The target is a PIN domain-containing protein.

Target sequence: MKHYFVDTNVVIDMLADREGYADAACELFDAAGRGEVHLSICALSYSTIYYILRKYAGKENAISSLRDLTDYVSILPVDAEVIRKALYSEFSDYEDAIQHYAALQDASVEGIITRNIKDYEAVI

Starting nanobody binder: QVQLQESGGGLVQPGGSLRLSCAASGFTFSYRYMYWVRQAPEKGLEWVSTIHWSGSSTYYKDSVKGRFTVSRDNAKNTLYLQMNSLKPEDAAQYYCARLNIESDDGFYRGQGTQVTVSS

Here is the predicted structure of the unmutated complex.
Amino acid sequence: MKHYFVDTNVVIDMLADREGYADAACELFDAAGRGEVHLSICALSYSTIYYILRKYAGKENAISSLRDLTDYVSILPVDAEVIRKALYSEFSDYEDAIQHYAALQDASVEGIITRNIKDYEAVI
Amino acid sequence: QVQLQESGGGLVQPGGSLRLSCAASGFTFSYRYMYWVRQAPEKGLEWVSTIHWSGSSTYYKDSVKGRFTVSRDNAKNTLYLQMNSLKPEDAAQYYCARLNIESDDGFYRGQGTQVTVSS
Repeated sequence: MKHYFVDTNVVIDMLADREGYADAACELFDAAGRGEVHLSICALSYSTIYYILRKYAGKENAISSLRDLTDYVSILPVDAEVIRKALYSEFSDYEDAIQHYAALQDASVEGIITRNIKDYEAVI
Repeated sequence: QVQLQESGGGLVQPGGSLRLSCAASGFTFSYRYMYWVRQAPEKGLEWVSTIHWSGSSTYYKDSVKGRFTVSRDNAKNTLYLQMNSLKPEDAAQYYCARLNIESDDGFYRGQGTQVTVSS
């Protein structure tokens, strides 16, 4: 079974019904729920998703949605080494750097699924 | 175009029951988390319930848990809310919704249906 790391924005596309992206995002998570693919996300993604969902739908909904998400994904840690590597990297976006180094902690991860205008693709 | 149309509201006595329906079109209903939200004058827009796109998981605001049941029929593109043991504090305009964080209030919703609870 293939193992992919999922960018925070792909999760948000699913949960927040982002126009142009939501169908593909939900299709990906359906495949994970059927056991056809293994998905992982960065632990920091939970904080980002909570903040967004809480702002519009309140705390109870945000926590419930994150509990639901945990049935579809494995969570990869963000420790001091991940943070340090991201700070000294050549990435232009710090959050992308954190996700990259979090994904590298698990050798079974075959790629990072990220958004490319209305399509998703695995990138390393 | 995306359309959500709620129905089934009305006047009911405390302790009574109502079943709300929402007809959806213009999007892939079976790929969307769906929400019930409500608005009463003193509370603003308030989250009530969430259901996973398959119907496999349901979540509720603590104050309605055990009294309300959200469900969906993906073959009919329809969302439901069964409301039992209604209380005066449940009186509100009820909306079927999709989360849309790019909109003004974070939801794309229909026109709503009024639920009134009075003795």

Every structure and every effect on binding described here comes from computation, not experiment.

## Round 1: Glu102Tyr

Problem: Binder Glu102, in CDR3, only grazes target Arg18. With Glu102Tyr, is binding tightened or loosened?

Solution: Tightened, by the look of the prediction. Tyr102 lies against Arg18 and hydrogen-bonds to it, while binder Tyr31 gains a hydrogen bond to target Glu27. A ring with a polar tip probably suits arginine's flat, charged end. This variant becomes the template, the design on which further substitutions are made.

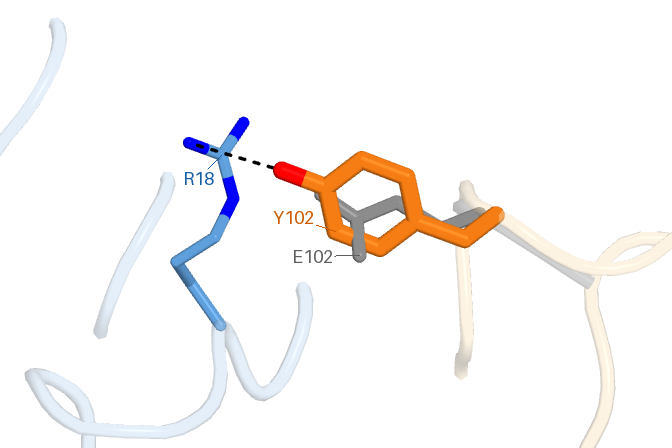
Glu102Tyr beside target Arg18, with the old side chain in gray, the new one in orange and the target in blue. The close-ups each come from a single predicted structure, whose polar contacts are dashed; the text counts only contacts that most of the models share.

## Round 2: Tyr31Asn

Problem: Binder Tyr31, in CDR1, rests against target Asp23 and Cys26 and hydrogen-bonds to Glu27. Weaker or stronger: the binder with Tyr31Asn?

Solution: Much weaker, as modelled. Asn31 hydrogen-bonds to Asp23 but gives up the ring's contacts, probably because it is too short to cover this stretch of helix. The template keeps Tyr31.

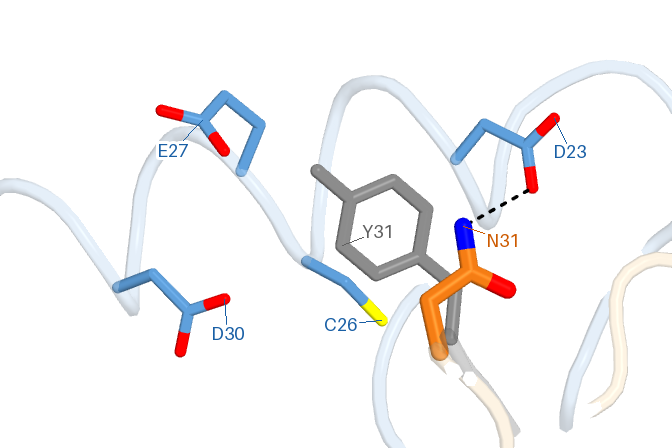
Tyr31Asn with target Asp23, Cys26, Glu27 and Asp30.

## Round 3: Tyr102Phe

Problem: Binder Tyr102 leans on target Arg18 and hydrogen-bonds to it. Does Tyr102Phe damage binding?

Solution: It does; predicted binding suffers badly. The variant cannot be placed reliably on the target, so its contacts are unknown. Since phenylalanine lacks only the hydroxyl, that group appears to matter. Tyr102 stays.

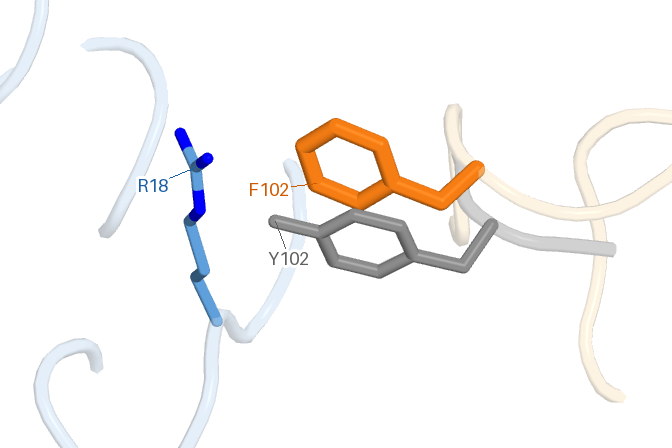
Tyr102Phe with target Arg18.

## Round 4: Thr28Val

Problem: Binder Thr28, in CDR1, touches target Asp23 and forms a hydrogen bond with it. If we make Thr28Val, do we lose affinity?

Solution: Yes, computed affinity falls steeply. Val28 still touches Asp23, but has a methyl in place of the hydroxyl, which likely deprives the carboxylate of a useful hydrogen-bond donor. The template is unchanged.

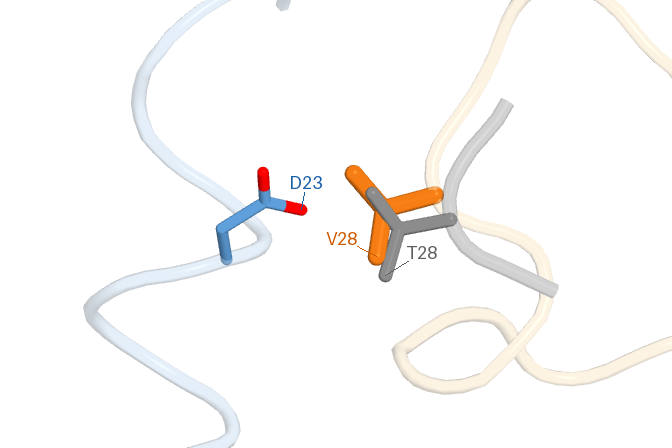
Thr28Val with target Asp23.

## Round 5: Tyr102Asp

Problem: Binder Tyr102 meets the positively charged target Arg18 through packing and a hydrogen bond. Would Tyr102Asp be a gain or a loss for binding?

Solution: A predicted loss. Asp102 makes no lasting contact, and binder Tyr31 loses its hydrogen bond to target Glu27. Aspartate and the original glutamate both fare worse than tyrosine, suggesting that opposite charge cannot replace a hydroxyl-bearing ring here. Tyr102 is retained.

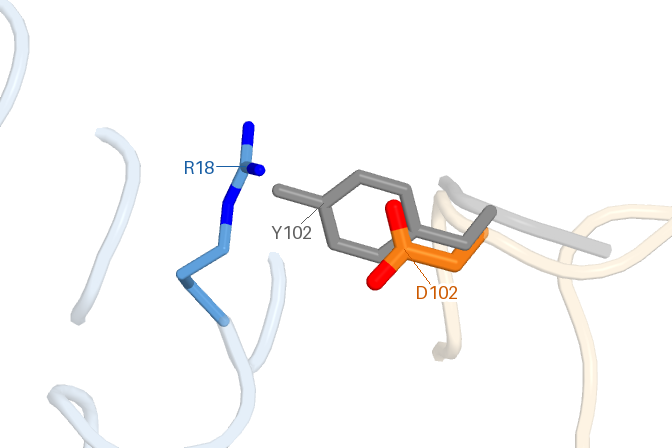
Tyr102Asp with target Arg18.

## Round 6: Gly106Leu

Problem: Binder Gly106, in CDR3, just brushes target Tyr56. How should the Gly106Leu variant rank against the template in binding?

Solution: Far below it, in the prediction. Leu106 does settle against Tyr56, so the contacts do not explain the drop. The loop may need glycine's small size or backbone freedom. Gly106 stays.

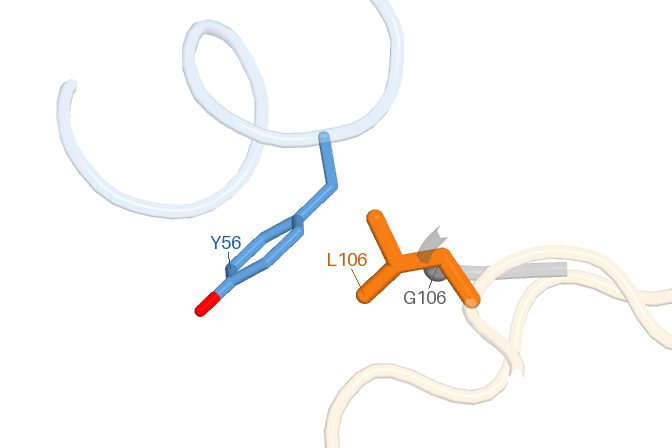
Gly106Leu with target Tyr56.

## Round 7: Gly106Met

Problem: Binder Gly106 has no side chain and hardly reaches target Tyr56. With Gly106Met, is binding tightened or loosened?

Solution: Greatly loosened, the model suggests, and no trustworthy binding arrangement emerges. Flexible methionine fares poorly, as branched leucine does, which supports the idea that this loop position resists bulk. The template stands.

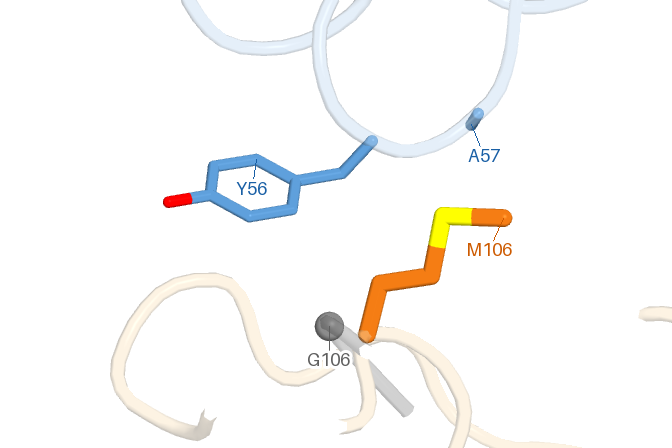
Gly106Met with target Tyr56 and Ala57.

## Round 8: Trp53Val

Problem: Binder Trp53, in CDR2, covers target Met14, Cys26, Phe29 and Asp30, and hydrogen-bonds to Asp30. Weaker or stronger: the binder with Trp53Val?

Solution: Far weaker, by prediction, with a placement too uncertain for contacts to be read. Valine is probably too small for this largely nonpolar patch, and its side chain cannot donate a hydrogen bond. The substitution is dropped.

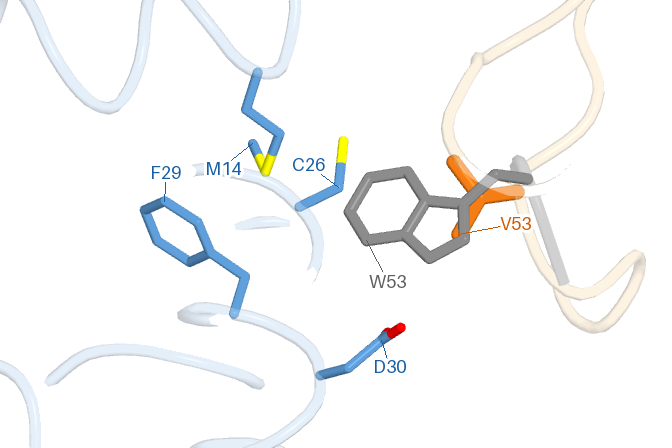
Trp53Val, laid onto the earlier design's pose, with target Met14, Cys26, Phe29 and Asp30.

## Round 9: Tyr31Phe

Problem: Binder Tyr31 lies along target Asp23 and Cys26, with a hydrogen bond to Glu27. Does Tyr31Phe damage binding?

Solution: It does; modelled binding suffers greatly. Phe31 touches Asp23, Cys26 and Glu27, but the hydrogen bond is gone. A ring with a polar tip seems to suit this acidic surface better than a wholly nonpolar one. Tyr31 remains.

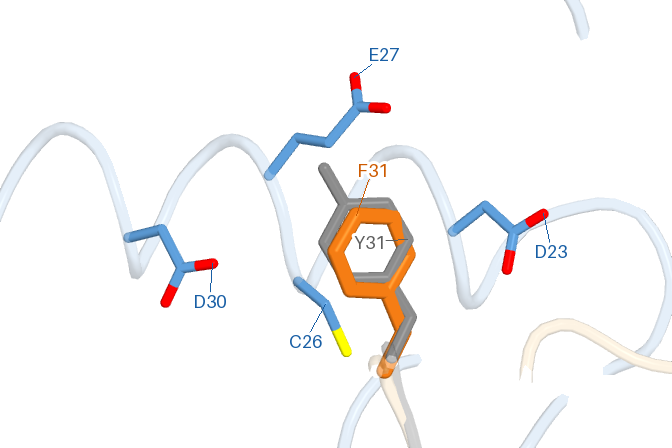
Tyr31Phe with target Asp23, Cys26, Glu27 and Asp30.

## Round 10: Ser57Arg

Problem: Binder Ser57, in CDR2, hydrogen-bonds to target Asp68. If we make Ser57Arg, do we lose affinity?

Solution: Yes, affinity is expected to fall. Arg57 lies against target Asp68 and Asp71, forms salt bridges with them and hydrogen-bonds to the Asp68 backbone. These contacts do not account for the loss; perhaps immobilizing a long, charged side chain and stripping its water costs more than they return. Ser57 stays.

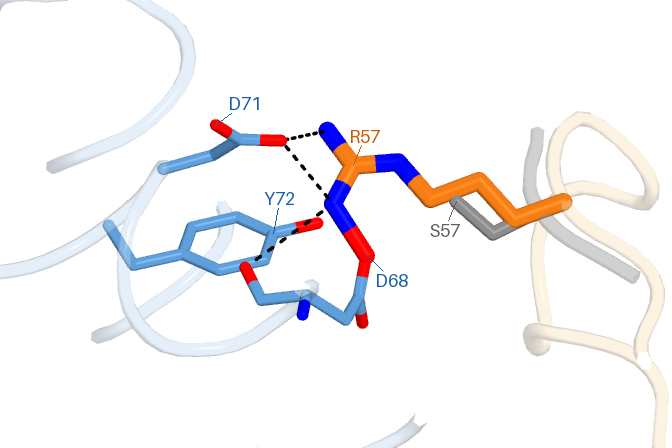
Ser57Arg with target Asp68, Asp71 and Tyr72.

## Round 11: Trp53Tyr

Problem: Binder Trp53 sits against target Met14, Cys26, Phe29 and Asp30, hydrogen-bonding to the last. Would Trp53Tyr be a gain or a loss for binding?

Solution: A predicted gain. Tyr53 gives up Phe29, keeps the other contacts and adds a hydrogen bond to the Cys26 backbone. Unlike valine, it preserves an aromatic face, and its hydroxyl probably anchors it well.

The gain comes despite hydrogen bonds lost elsewhere, from binder Tyr31, Tyr33 and His52 to target Glu27, Asp68 and Tyr72, respectively. Tyr31's advantage over phenylalanine may therefore go beyond that particular bond. The template now carries Trp53Tyr/Glu102Tyr.

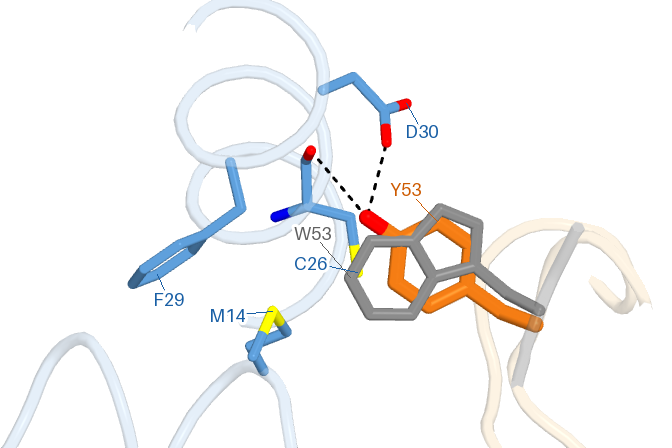
Trp53Tyr with target Met14, Cys26, Phe29 and Asp30.

## Round 12: Asp105Ser

Problem: Binder Asp105, in CDR3, has no persistent contact with the target. How should the Asp105Ser variant rank against the template in binding?

Solution: About level with it, as computed. Ser105 finds no regular partner either, which may be why the exchange matters little. The template keeps Asp105.

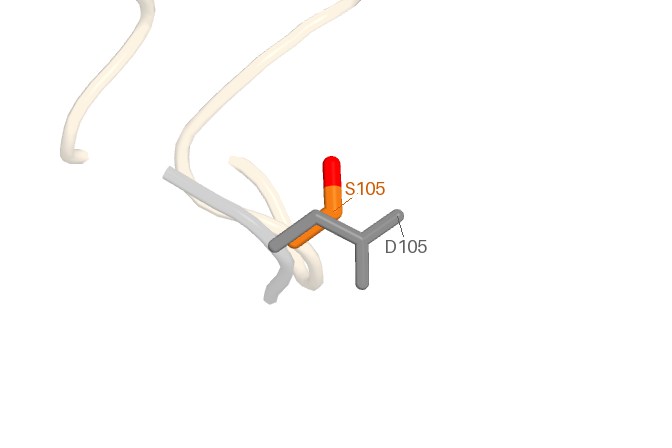
Asp105Ser, with no target residue close enough to draw.

## Round 13: Asp104Gly

Problem: Binder Asp104, in CDR3, does not consistently touch the target. With Asp104Gly, is binding tightened or loosened?

Solution: Tightened, according to the model. Gly104 also lacks a stable partner, so direct contacts offer no explanation. Glycine may ease the loop's shape, or removing this particular charge may lessen repulsion from the acidic target. Asp104Gly joins the template.

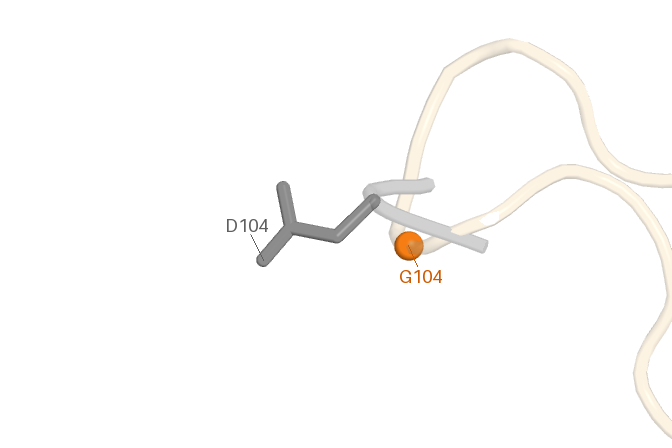
Asp104Gly, with no target residue near enough to show.

## Round 14: Tyr31Asn

Problem: In the current template, binder Tyr31 touches target Asp23, Cys26 and Glu27 without a hydrogen bond. Weaker or stronger: this binder with Tyr31Asn?

Solution: Again much weaker, by prediction. Asn31 hydrogen-bonds to Asp23 and touches Asp23 and Cys26, but misses Glu27. Binder Thr28 loses its hold on Asp23, although binder Tyr102 regains a hydrogen bond to target Arg18. The missing ring is the likely common cause in both rounds, and here Asn31 may also compete with Thr28. Tyr31 is kept.

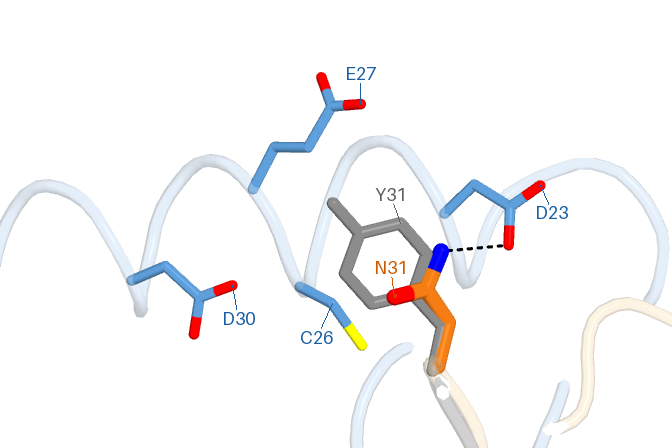
Tyr31Asn with target Asp23, Cys26, Glu27 and Asp30.

## Round 15: Thr28Asp

Problem: Binder Thr28 rests against target Asp23 and hydrogen-bonds to it. Does Thr28Asp damage binding?

Solution: It does; computed binding suffers severely. Asp28 loses the hydrogen bond and puts a negative charge beside Asp23, probably causing repulsion. Together with the valine result, this points to a need for a hydrogen-bond donor. Thr28 stays.

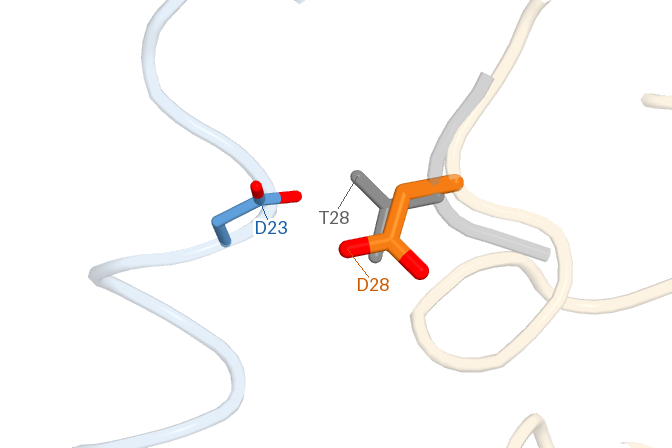
Thr28Asp with target Asp23.

## What the target wants from a binder

The best design carries Trp53Tyr/Glu102Tyr/Asp104Gly. It is predicted to bind far better than the starting nanobody, and its interface is modelled with confidence.

Final sequence: QVQLQESGGGLVQPGGSLRLSCAASGFTFSYRYMYWVRQAPEKGLEWVSTIHYSGSSTYYKDSVKGRFTVSRDNAKNTLYLQMNSLKPEDAAQYYCARLNIYSGDGFYRGQGTQVTVSS

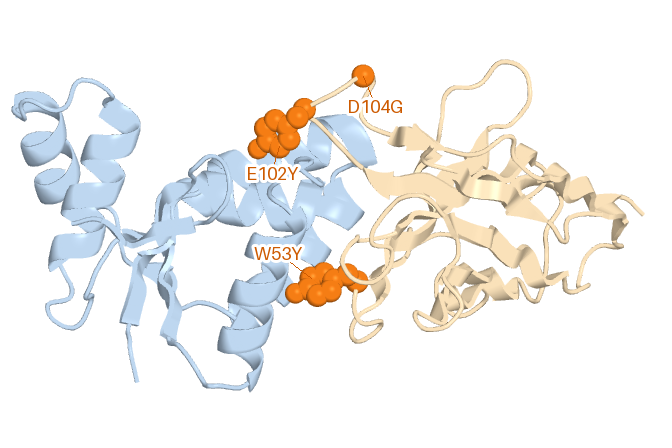
The final complex, with the target pale blue, the binder pale orange and the Trp53Tyr/Glu102Tyr/Asp104Gly positions as orange spheres.

The predictions favor neutral, hydroxyl-bearing side chains along the acidic target helix that includes Asp23 and Asp30. On the binder, that means Thr28 for its hydrogen bond, Tyr31 for a broad ring with a polar tip, and Tyr53 for aromatic packing combined with hydrogen bonding. They also favor binder Tyr102, which in the final design lies against target Ile12 and Arg18 and hydrogen-bonds to Asp13. Small residues are preferred elsewhere on the binder: serine over arginine at 57, and glycine at 104 and 106. Position 105 accepts aspartate or serine.

Other modelled contacts go untested. Binder Arg32 and Arg98 form salt bridges with target Asp17, binder Ile101 nestles among target Ile12, Ala16, Ile52 and Tyr56, and binder Trp47, Thr50 and Tyr59 meet the helical target surface from Ala57 to Asp68.

In the binder, the predictions argue against removing the hydroxyl at 28, 31 or 102, replacing the ring at 31, 53 or 102 with a short side chain, placing an acid at 28, or adding bulk at 106. Extra contacts, even salt bridges, do not by themselves ensure better predicted binding.